# Binding a strand of proteasome subunit beta

An arginine marks this site on the target, proteasome subunit beta. Its backbone pairs with a strand of a 92-residue minibinder, while its side chain meets the binder's fourth helix. All structures and binding effects described here are computed, and none has been measured.

Target sequence: MDNTIQRLKAGEVNLGTSIMAVAYEGGVVIGADSRTTTGAYIANRVTDKLTHISDRIYCCRSGSAADTQAVADAVTHHLSLFSVLHGQPDVSTAAQLFSQIVYSNKEQLSAGIIVAGWDKHNGGSVYNVPLGGGVFKQPWAIGGSGSAYIYGYCDSNFRSGWNREQTLEFVKNALSLAMRRDGSSGGTIRMAAIDEEGVERHFVPGDKLPELAEKIC

Starting binder: DARRSLREKGERANRKLAAELNKYPGYAEDEKLRRALEEALEEGNIDDAWNALVEAAQRYGIGPDDLEARIWFYEDENGKRKVAMEFVPRSR

Co-folded model of the target and the binder:
């Protein structure tokens, strides 16, 4: 279970989230809901939880909005210096930097982060950086409070070999399911498809979310 | 050269985006939002540019149900890093 929510101090803005990323042939899709909270109160219903880190690398964030933004800013800054000296960083390089900062500050941070992107050495890849650090390369990753409701769905329905469109649809459906069931998740879906050609951002308004659980039978 | 070509492509994309957005009632007169988008593109703030486009689409009903845009960086003639953004045409 994701414990990042339970480490929040009173008054902190909680990303409270359903976040995920999925690798596919040639790229990756990263996505999130849009709700943030303070305690039980919804602080923002249209938050962008996808954060640009470096060319063709994004993260999505769960836990403290302030903590995860500070970590993302630090990684972004370090990678901008890295790219001057070494060119475009690999996704694994970004994930290791996130992990180092999270681990070094684990007693003070509430941060669960998924890093996803494309680089010329490894293609599309997904890394899970959970609370307390660590770096786990995965074919797909889910995080935030909403992940508890979609582990079974993702485990049962994920297929290797999907194309970009199939992967976008899978992420949209999984996040929609989490958003229907998790009170801390909601609003809209933002996704990014990232590949050799670039970044394609997607926005799904709340009234256009798929209605998976309402099918007759 | 390749850098000049990318700059011209990015500048064209942004002019085309602005022209398309200004077709919608209310957007052309929403000076605050229009400036927010233009400044994000000019200053190379990729996420702010995307989110300004999303706000425009929600407020004024721009584009298809699922909004999609391709987003990239380019450098102007002075070497300043900027953002270009264009609608993805297959959802219309």
């Amino acid at each position: 279970m994701d414990n990042t929510i339970q480490r929040l101090k009173a008054g902190e803005v909680n990303l409270g989230t359903s976040i995920m990323a999925v690798a596919y042939e040639g790229g990756v899709v990263i996505g999130a809901d849009s709700r943030t909270t303070t305690g039980a109160y919804i602080a923002n219903r249209v938050t962008d939880k996808l954060t640009h880190i470096s060319d063709r690398i994004y993260c999505c964030r769960s836990g403290s909005a302030a903590d995860t933004q500070a970590v993302a800013d630090a990684v972004t800054h370090h990678l901008s210096l890295f790219s001057v000296l070494h060119g475009q960083p690999d996704v694994s390089t970004a994930a290791q930097l996130f992990s180092q900062i999270v681990y070094s500050n684990k007693e003070q941070l509430s941060a669960g982060i998924i890093v996803a992107g494309w680089d010329k050495h490894n293609g599309g890849s997904v890394y899970n950086v959970p609370l307390g650090g660590g770096v786990f390369k995965q074919p797909w990753a889910i995080g935030g409070s909403g992940s508890a409701y979609i582990y079974g769905y993702c485990d049962s329905n994920f297929r290797s070999g999907w194309n970009r469109e199939q992967t976008l649809e899978f992420v949209k459906n999984a996040l929609s399911l989490a958003m229907r069931r998790d009170g801390s998740s909601g609003g809209t879906i933002r996704m990014a498809a990232i590949d050799e050609e670039g970044v394609e951002r997607h926005f799904v308004p709340g009234d256009k979310l798929p209605e998976l659980a309402e099918k007759i039978c | 050269d390749a850098r000049r070509s990318l700059r011209e492509k990015g500048e064209r994309a942004n002019r085309k985006l602005a022209a398309e957005l200004n077709k919608y009632p209310g957007y052309a007169e929403d000076e605050k939002l229009r400036r927010a988008l233009e400044e994000a593109l000019e200053e190379g703030n990729i996420d702010d540019a995307w989110n300004a486009l999303v706000e425009a689409a929600q407020r004024y009903g721009i584009g298809p149900d699922d909004l999609e845009a391709r987003i990239w960086f380019y450098e102007d003639e002075n070497g300043k890093r900027k953002v270009a953004m264009e609608f993805v045409p297959r959802s219309r």

Each variant mutates the working design, meaning the best binder so far, which changes only when a variant outranks it.

## The helix face and its neighboring strand

Problem: What happens with N51D in the helix and R70F in the strand?

Solution: The pair is predicted to be severely damaging. Binder Asn51 had hydrogen-bonded to target Asp48 and Arg190, while Arg70 only grazed target Val199 and Glu200. No reliable binding arrangement remains. Aspartate may repel Asp48, but either mutation could be responsible.

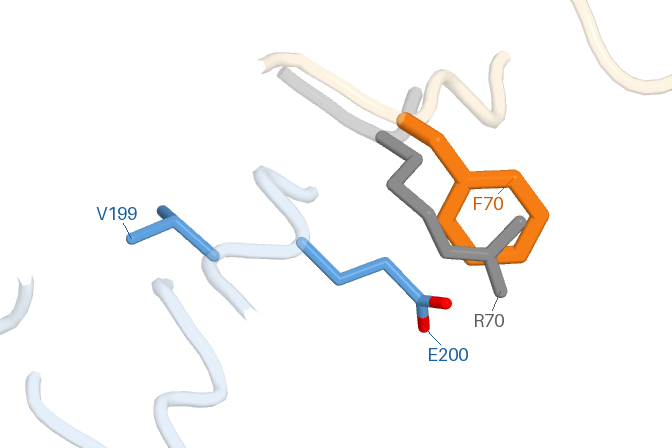
R70F is overlaid on the earlier pose near target Val199 and Glu200, with the old side chain gray, the new orange and target residues blue. Throughout, dashed lines are the polar contacts of just the one model drawn; some don't hold up in repeat predictions, and the text doesn't count them.

Problem: How does the helix mutation N51Q fare?

Solution: This variant is predicted to bind more weakly. Glutamine keeps the hydrogen bond to target Arg190 but loses both bonding and packing with Asp48, suggesting that the shorter amide fits better between them.

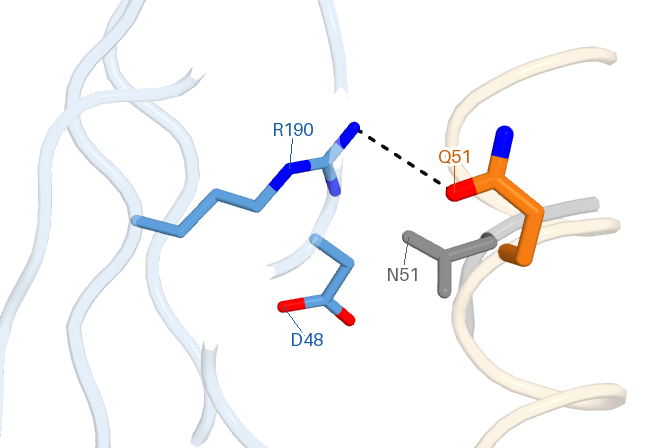
N51Q is shown with target Asp48 and Arg190.

Problem: What follows from Q58N in the helix with R70T in the strand?

Solution: The modelled interface deteriorates sharply, leaving the binder's placement uncertain. Shortening binder Gln58 may remove its packing against target Phe203, although the loss of Arg70 could matter too.

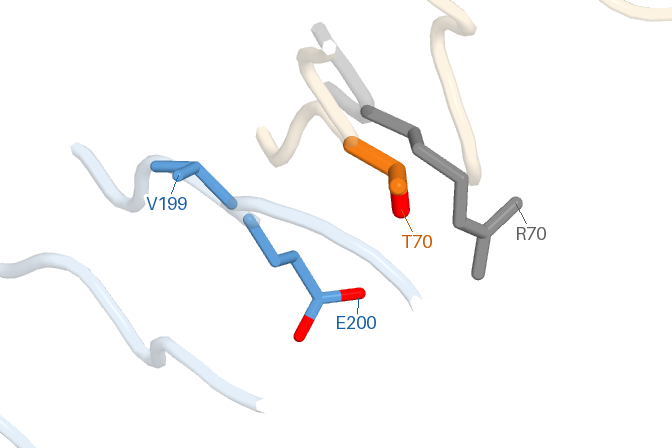
R70T appears beside target Val199 and Glu200.

Problem: What does the strand mutation L67A do?

Solution: It is predicted to be highly damaging, with no dependable docking. Binder Leu67 had formed a backbone hydrogen bond with target Phe203. Alanine could make that bond too, so the leucine side chain may instead help position the strand.

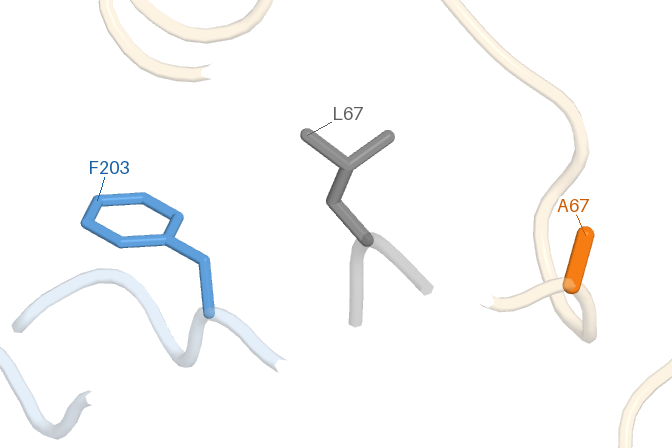
L67A is laid onto the earlier pose beside target Phe203.

Problem: How does the charge reversal D47K affect the helix face?

Solution: Predicted binding is far weaker, and no convincing complex forms. Binder Asp47, though near the acidic target Asp48, had a salt bridge to target Arg201 and hydrogen bonds to target Tyr58 and the His52 backbone. Lysine probably disrupts this network and repels the arginine.

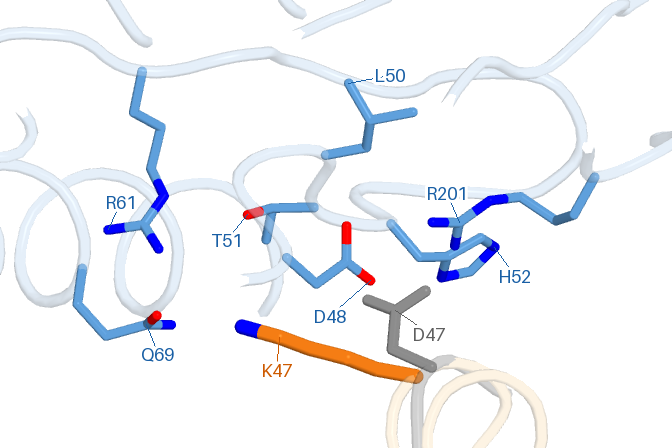
D47K is overlaid on the earlier pose among target residues including Asp48, His52 and Arg201.

## The connecting loop and the helix

Problem: What comes of lengthening a loop side chain with D66E?

Solution: The modelled interface improves greatly, and this becomes the working design. Binder Glu66 retains the salt bridge to target Lys172 and adds packing against Val204. Its extra methylene plausibly lets it serve both a charged and a nonpolar neighbor.

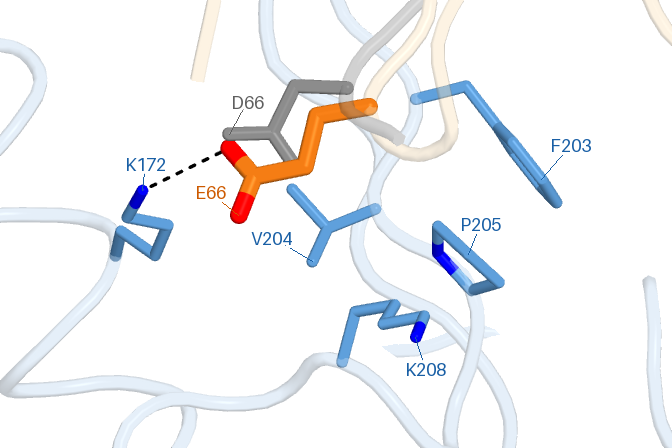
D66E is shown with target residues including Lys172, Val204 and Lys208.

Problem: How do the helix mutations N51R and Q58M perform together?

Solution: They are predicted to be very damaging. Binder Asn51 had bonded to target Asp48 and Arg190, and Gln58 had rested on target Phe203, but now the placement is unreliable. Arginine may be too long or repel Arg190, though its effect is not isolated.

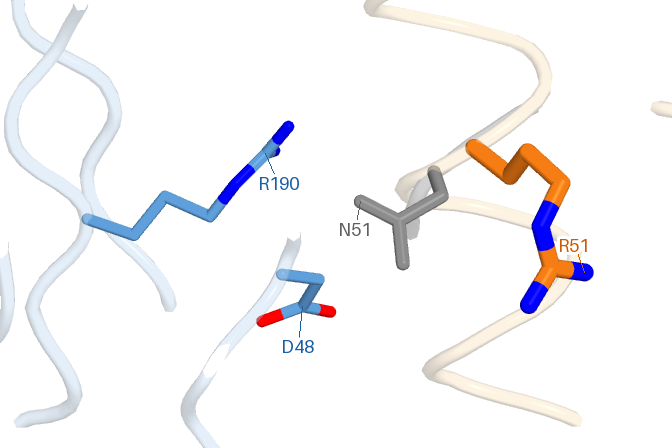
N51R appears with target Asp48 and Arg190.

Problem: What if D47K in the helix accompanies D65R in the loop?

Solution: The variant is predicted to bind much more weakly and finds no trustworthy fit. Binder Asp47 and Asp65 had formed salt bridges with target Arg201 and Lys208, respectively, and both now match their partners' charge. D47K was damaging alone, so the cost of D65R is unknown.

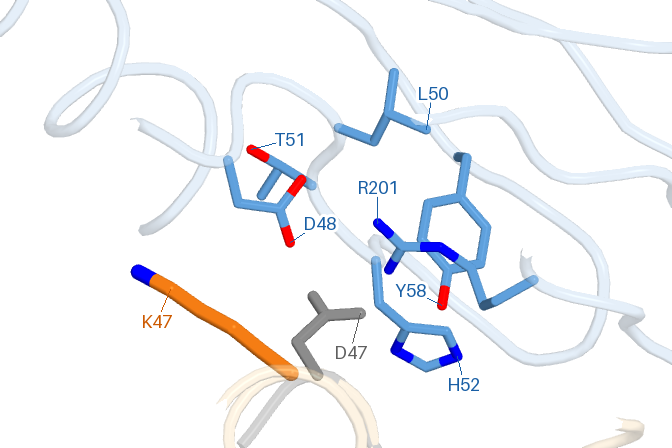
D47K is placed on the earlier pose, with target His52, Tyr58 and Arg201 among its neighbors.

## The central packing and its borders

Problem: What results from W50H in the helix plus I71F in the strand?

Solution: The modelled interface deteriorates badly as the binder shifts. Its Trp50 had lain across target Arg201, His202 and Phe203. Histidine loses His202 and hydrogen-bonds to Arg190 and Arg201, while binder residue 71 switches its backbone bond from target Val199 to Arg201. Despite gains elsewhere, binder Ile46 and Asp47 lose contacts with target His52, so the new bonds apparently fail to compensate.

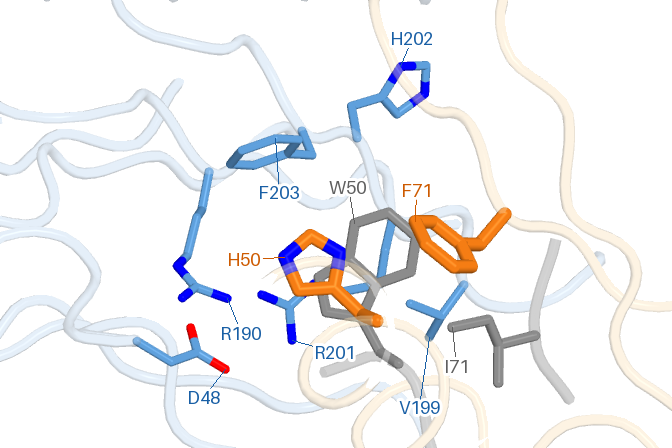
W50H and I71F are drawn with target residues including Arg190, Val199, Arg201 and Phe203.

Problem: What does R70I do alone in the strand?

Solution: Much weaker binding is predicted, without a settled arrangement. In the working design, binder Arg70 lies near the like-charged target Arg164. Removing that repulsion might seem helpful, so the contacts do not explain this result.

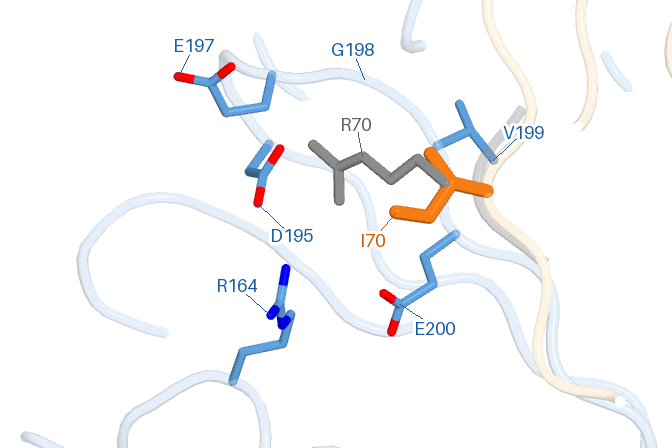
R70I is overlaid on the earlier pose near target Arg164, Glu197 and Glu200.

Problem: How does W50Y in the helix combine with E66F in the loop?

Solution: The combination is predicted to be severely damaging, and docking becomes uncertain. Tyrosine offers less surface than tryptophan to target Arg201, His202 and Phe203, while phenylalanine cannot keep the salt bridge to target Lys172. Either loss could contribute.

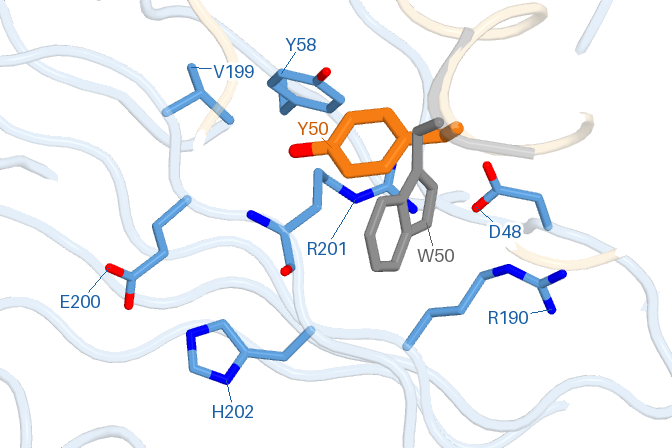
W50Y is laid onto the earlier pose near target Arg190, Arg201 and His202.

Problem: What is the effect of R4K in the first helix with A69L in the strand?

Solution: Predicted binding falls steeply, with no credible placement. Binder Arg4 had no lasting target contact, whereas Ala69 paired with the backbone of target Arg201. Crowding by leucine is plausible, but R4K cannot be excluded.

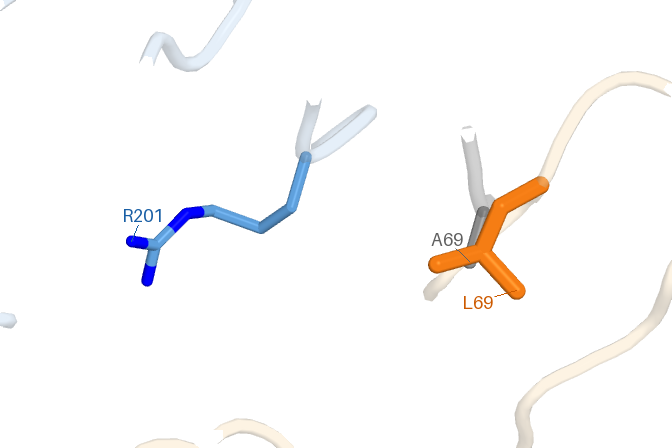
A69L is superimposed on the earlier pose beside target Arg201.

## The loop-to-strand junction

Problem: How does the loop respond to E66Y?

Solution: The modelled interface deteriorates markedly. Tyrosine gives up the salt bridge to target Lys172 and only brushes Phe203 and Val204. Binder Leu67 gains packing against target Phe203, which seems a poor substitute for glutamate's charge and fit.

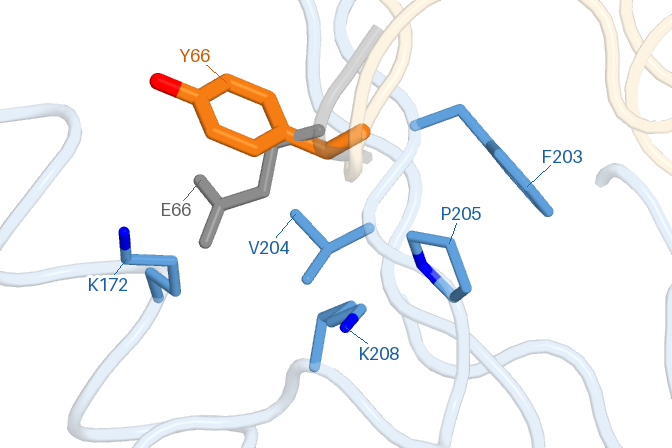
E66Y is shown with target residues including Lys172, Phe203 and Val204.

Problem: What do I46A in the helix and L67M in the strand produce?

Solution: This variant is predicted to bind far more weakly and lacks a reliable orientation. Alanine may lose the packing of binder Ile46 against target His52, and methionine may unsettle the backbone pairing with target Phe203. Their shares cannot be separated.

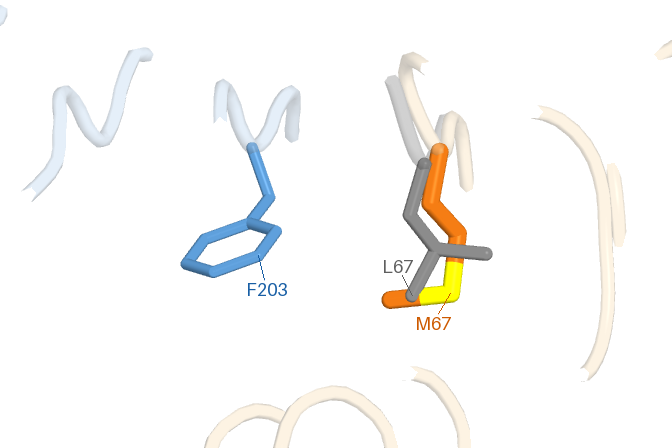
L67M appears beside target Phe203.

Problem: What about an aromatic ring in the strand, through L67Y?

Solution: It is predicted to be highly damaging, leaving no dependable complex to retain the backbone bond with target Phe203. Since both smaller and larger replacements fare poorly, leucine's particular shape may support this junction.

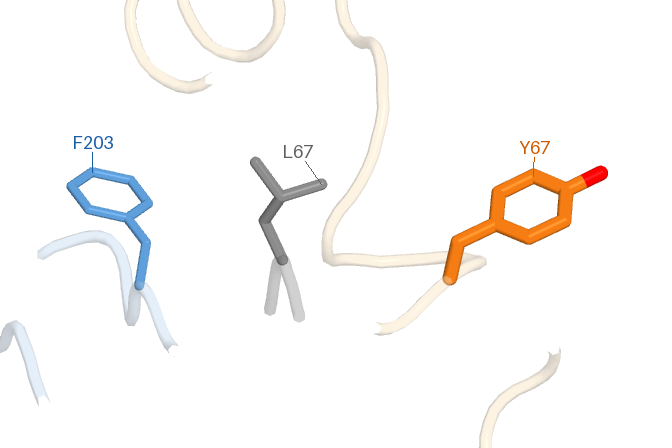
L67Y is overlaid on the earlier pose next to target Phe203.

## Side chains along the helix and strand

Problem: What happens with W50R in the helix?

Solution: The modelled interface deteriorates drastically, and the binder docks differently. Instead of covering target Arg201, His202 and Phe203, the new arginine lies against target Phe136 and hydrogen-bonds to Gln138. The original patch appears to prefer a broad, neutral ring.

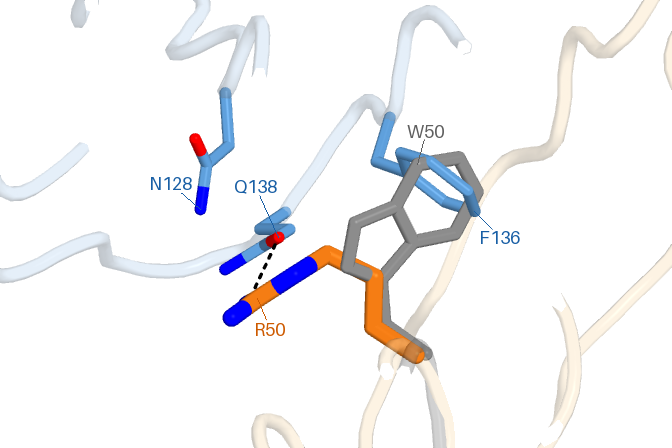
W50R is shown with target Asn128, Phe136 and Gln138, with the old binder laid onto the new pose.

Problem: How do the strand mutations E68S and I71L fare?

Solution: Together they are predicted to be advantageous, and both enter the working design. Binder Ser68 still contacts target His202 but removes a negative charge near target Glu200. Binder Leu71 preserves the backbone bond to target Val199 and packing against Arg201. Reduced repulsion is a reasonable explanation, although neither mutation is tested alone.

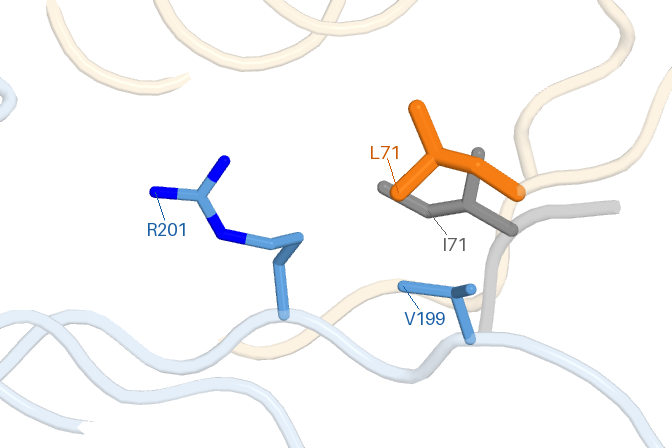
I71L is drawn with target Val199 and Arg201.

Problem: What follows from trimming the helix side chains with I46V and V54A?

Solution: The variant is predicted to bind much more weakly. The smaller residues still touch target His52 and Phe203, respectively, but binder Asp47 loses its hydrogen bond to target Tyr58. Binder Phe73 gains packing, and Arg81 a salt bridge, with target Asp55. These additions may not offset a looser helix fit.

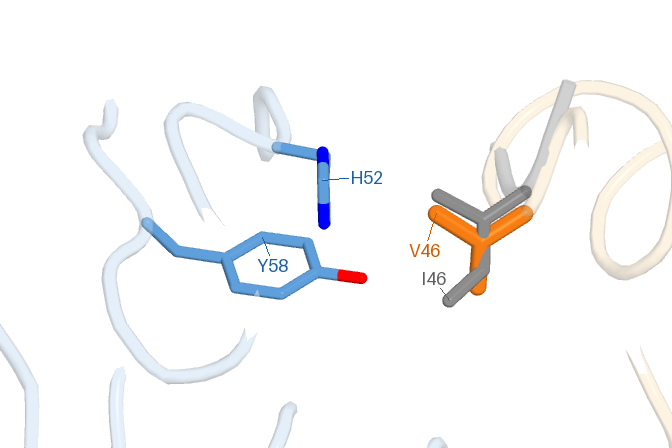
I46V appears with target His52 and Tyr58.

## The whole interface

The best design carries D66E, E68S and I71L and is predicted to bind far more tightly than the start.

Final binder: DARRSLREKGERANRKLAAELNKYPGYAEDEKLRRALEEALEEGNIDDAWNALVEAAQRYGIGPDELSARLWFYEDENGKRKVAMEFVPRSR

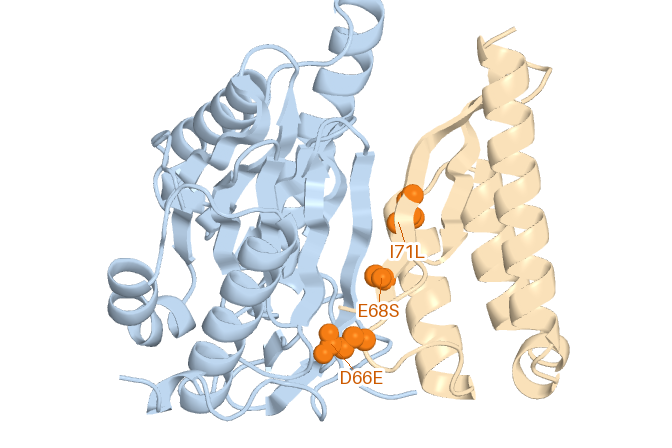
The final complex shows the target in pale blue, the binder in pale orange and side chains changed from the start as orange spheres.

The predictions favor a binder strand whose residues 67, 69 and 71 pair with the backbone of target Phe203, Arg201 and Val199. They support keeping binder Leu67 and Arg70, the latter forming a salt bridge to target Glu200 and a hydrogen bond to the Glu197 backbone in the final model. Support for neutral Ser68, small Ala69 and aliphatic Leu71 in the binder comes only from paired mutations.

On the binder's helix, the predictions favor acidic Asp47 facing target Arg201, broad Trp50 over the target strand, and the short amide of Asn51 between target Asp48 and Arg190, probably with hydrophobic bulk at binder positions 46 and 54. In the loop, they favor Glu66 reaching target Lys172 and Val204. They argue against positive charge at binder positions 47 and 50, aromatic rings at 66 and 67, and changes that pull the paired strands out of register.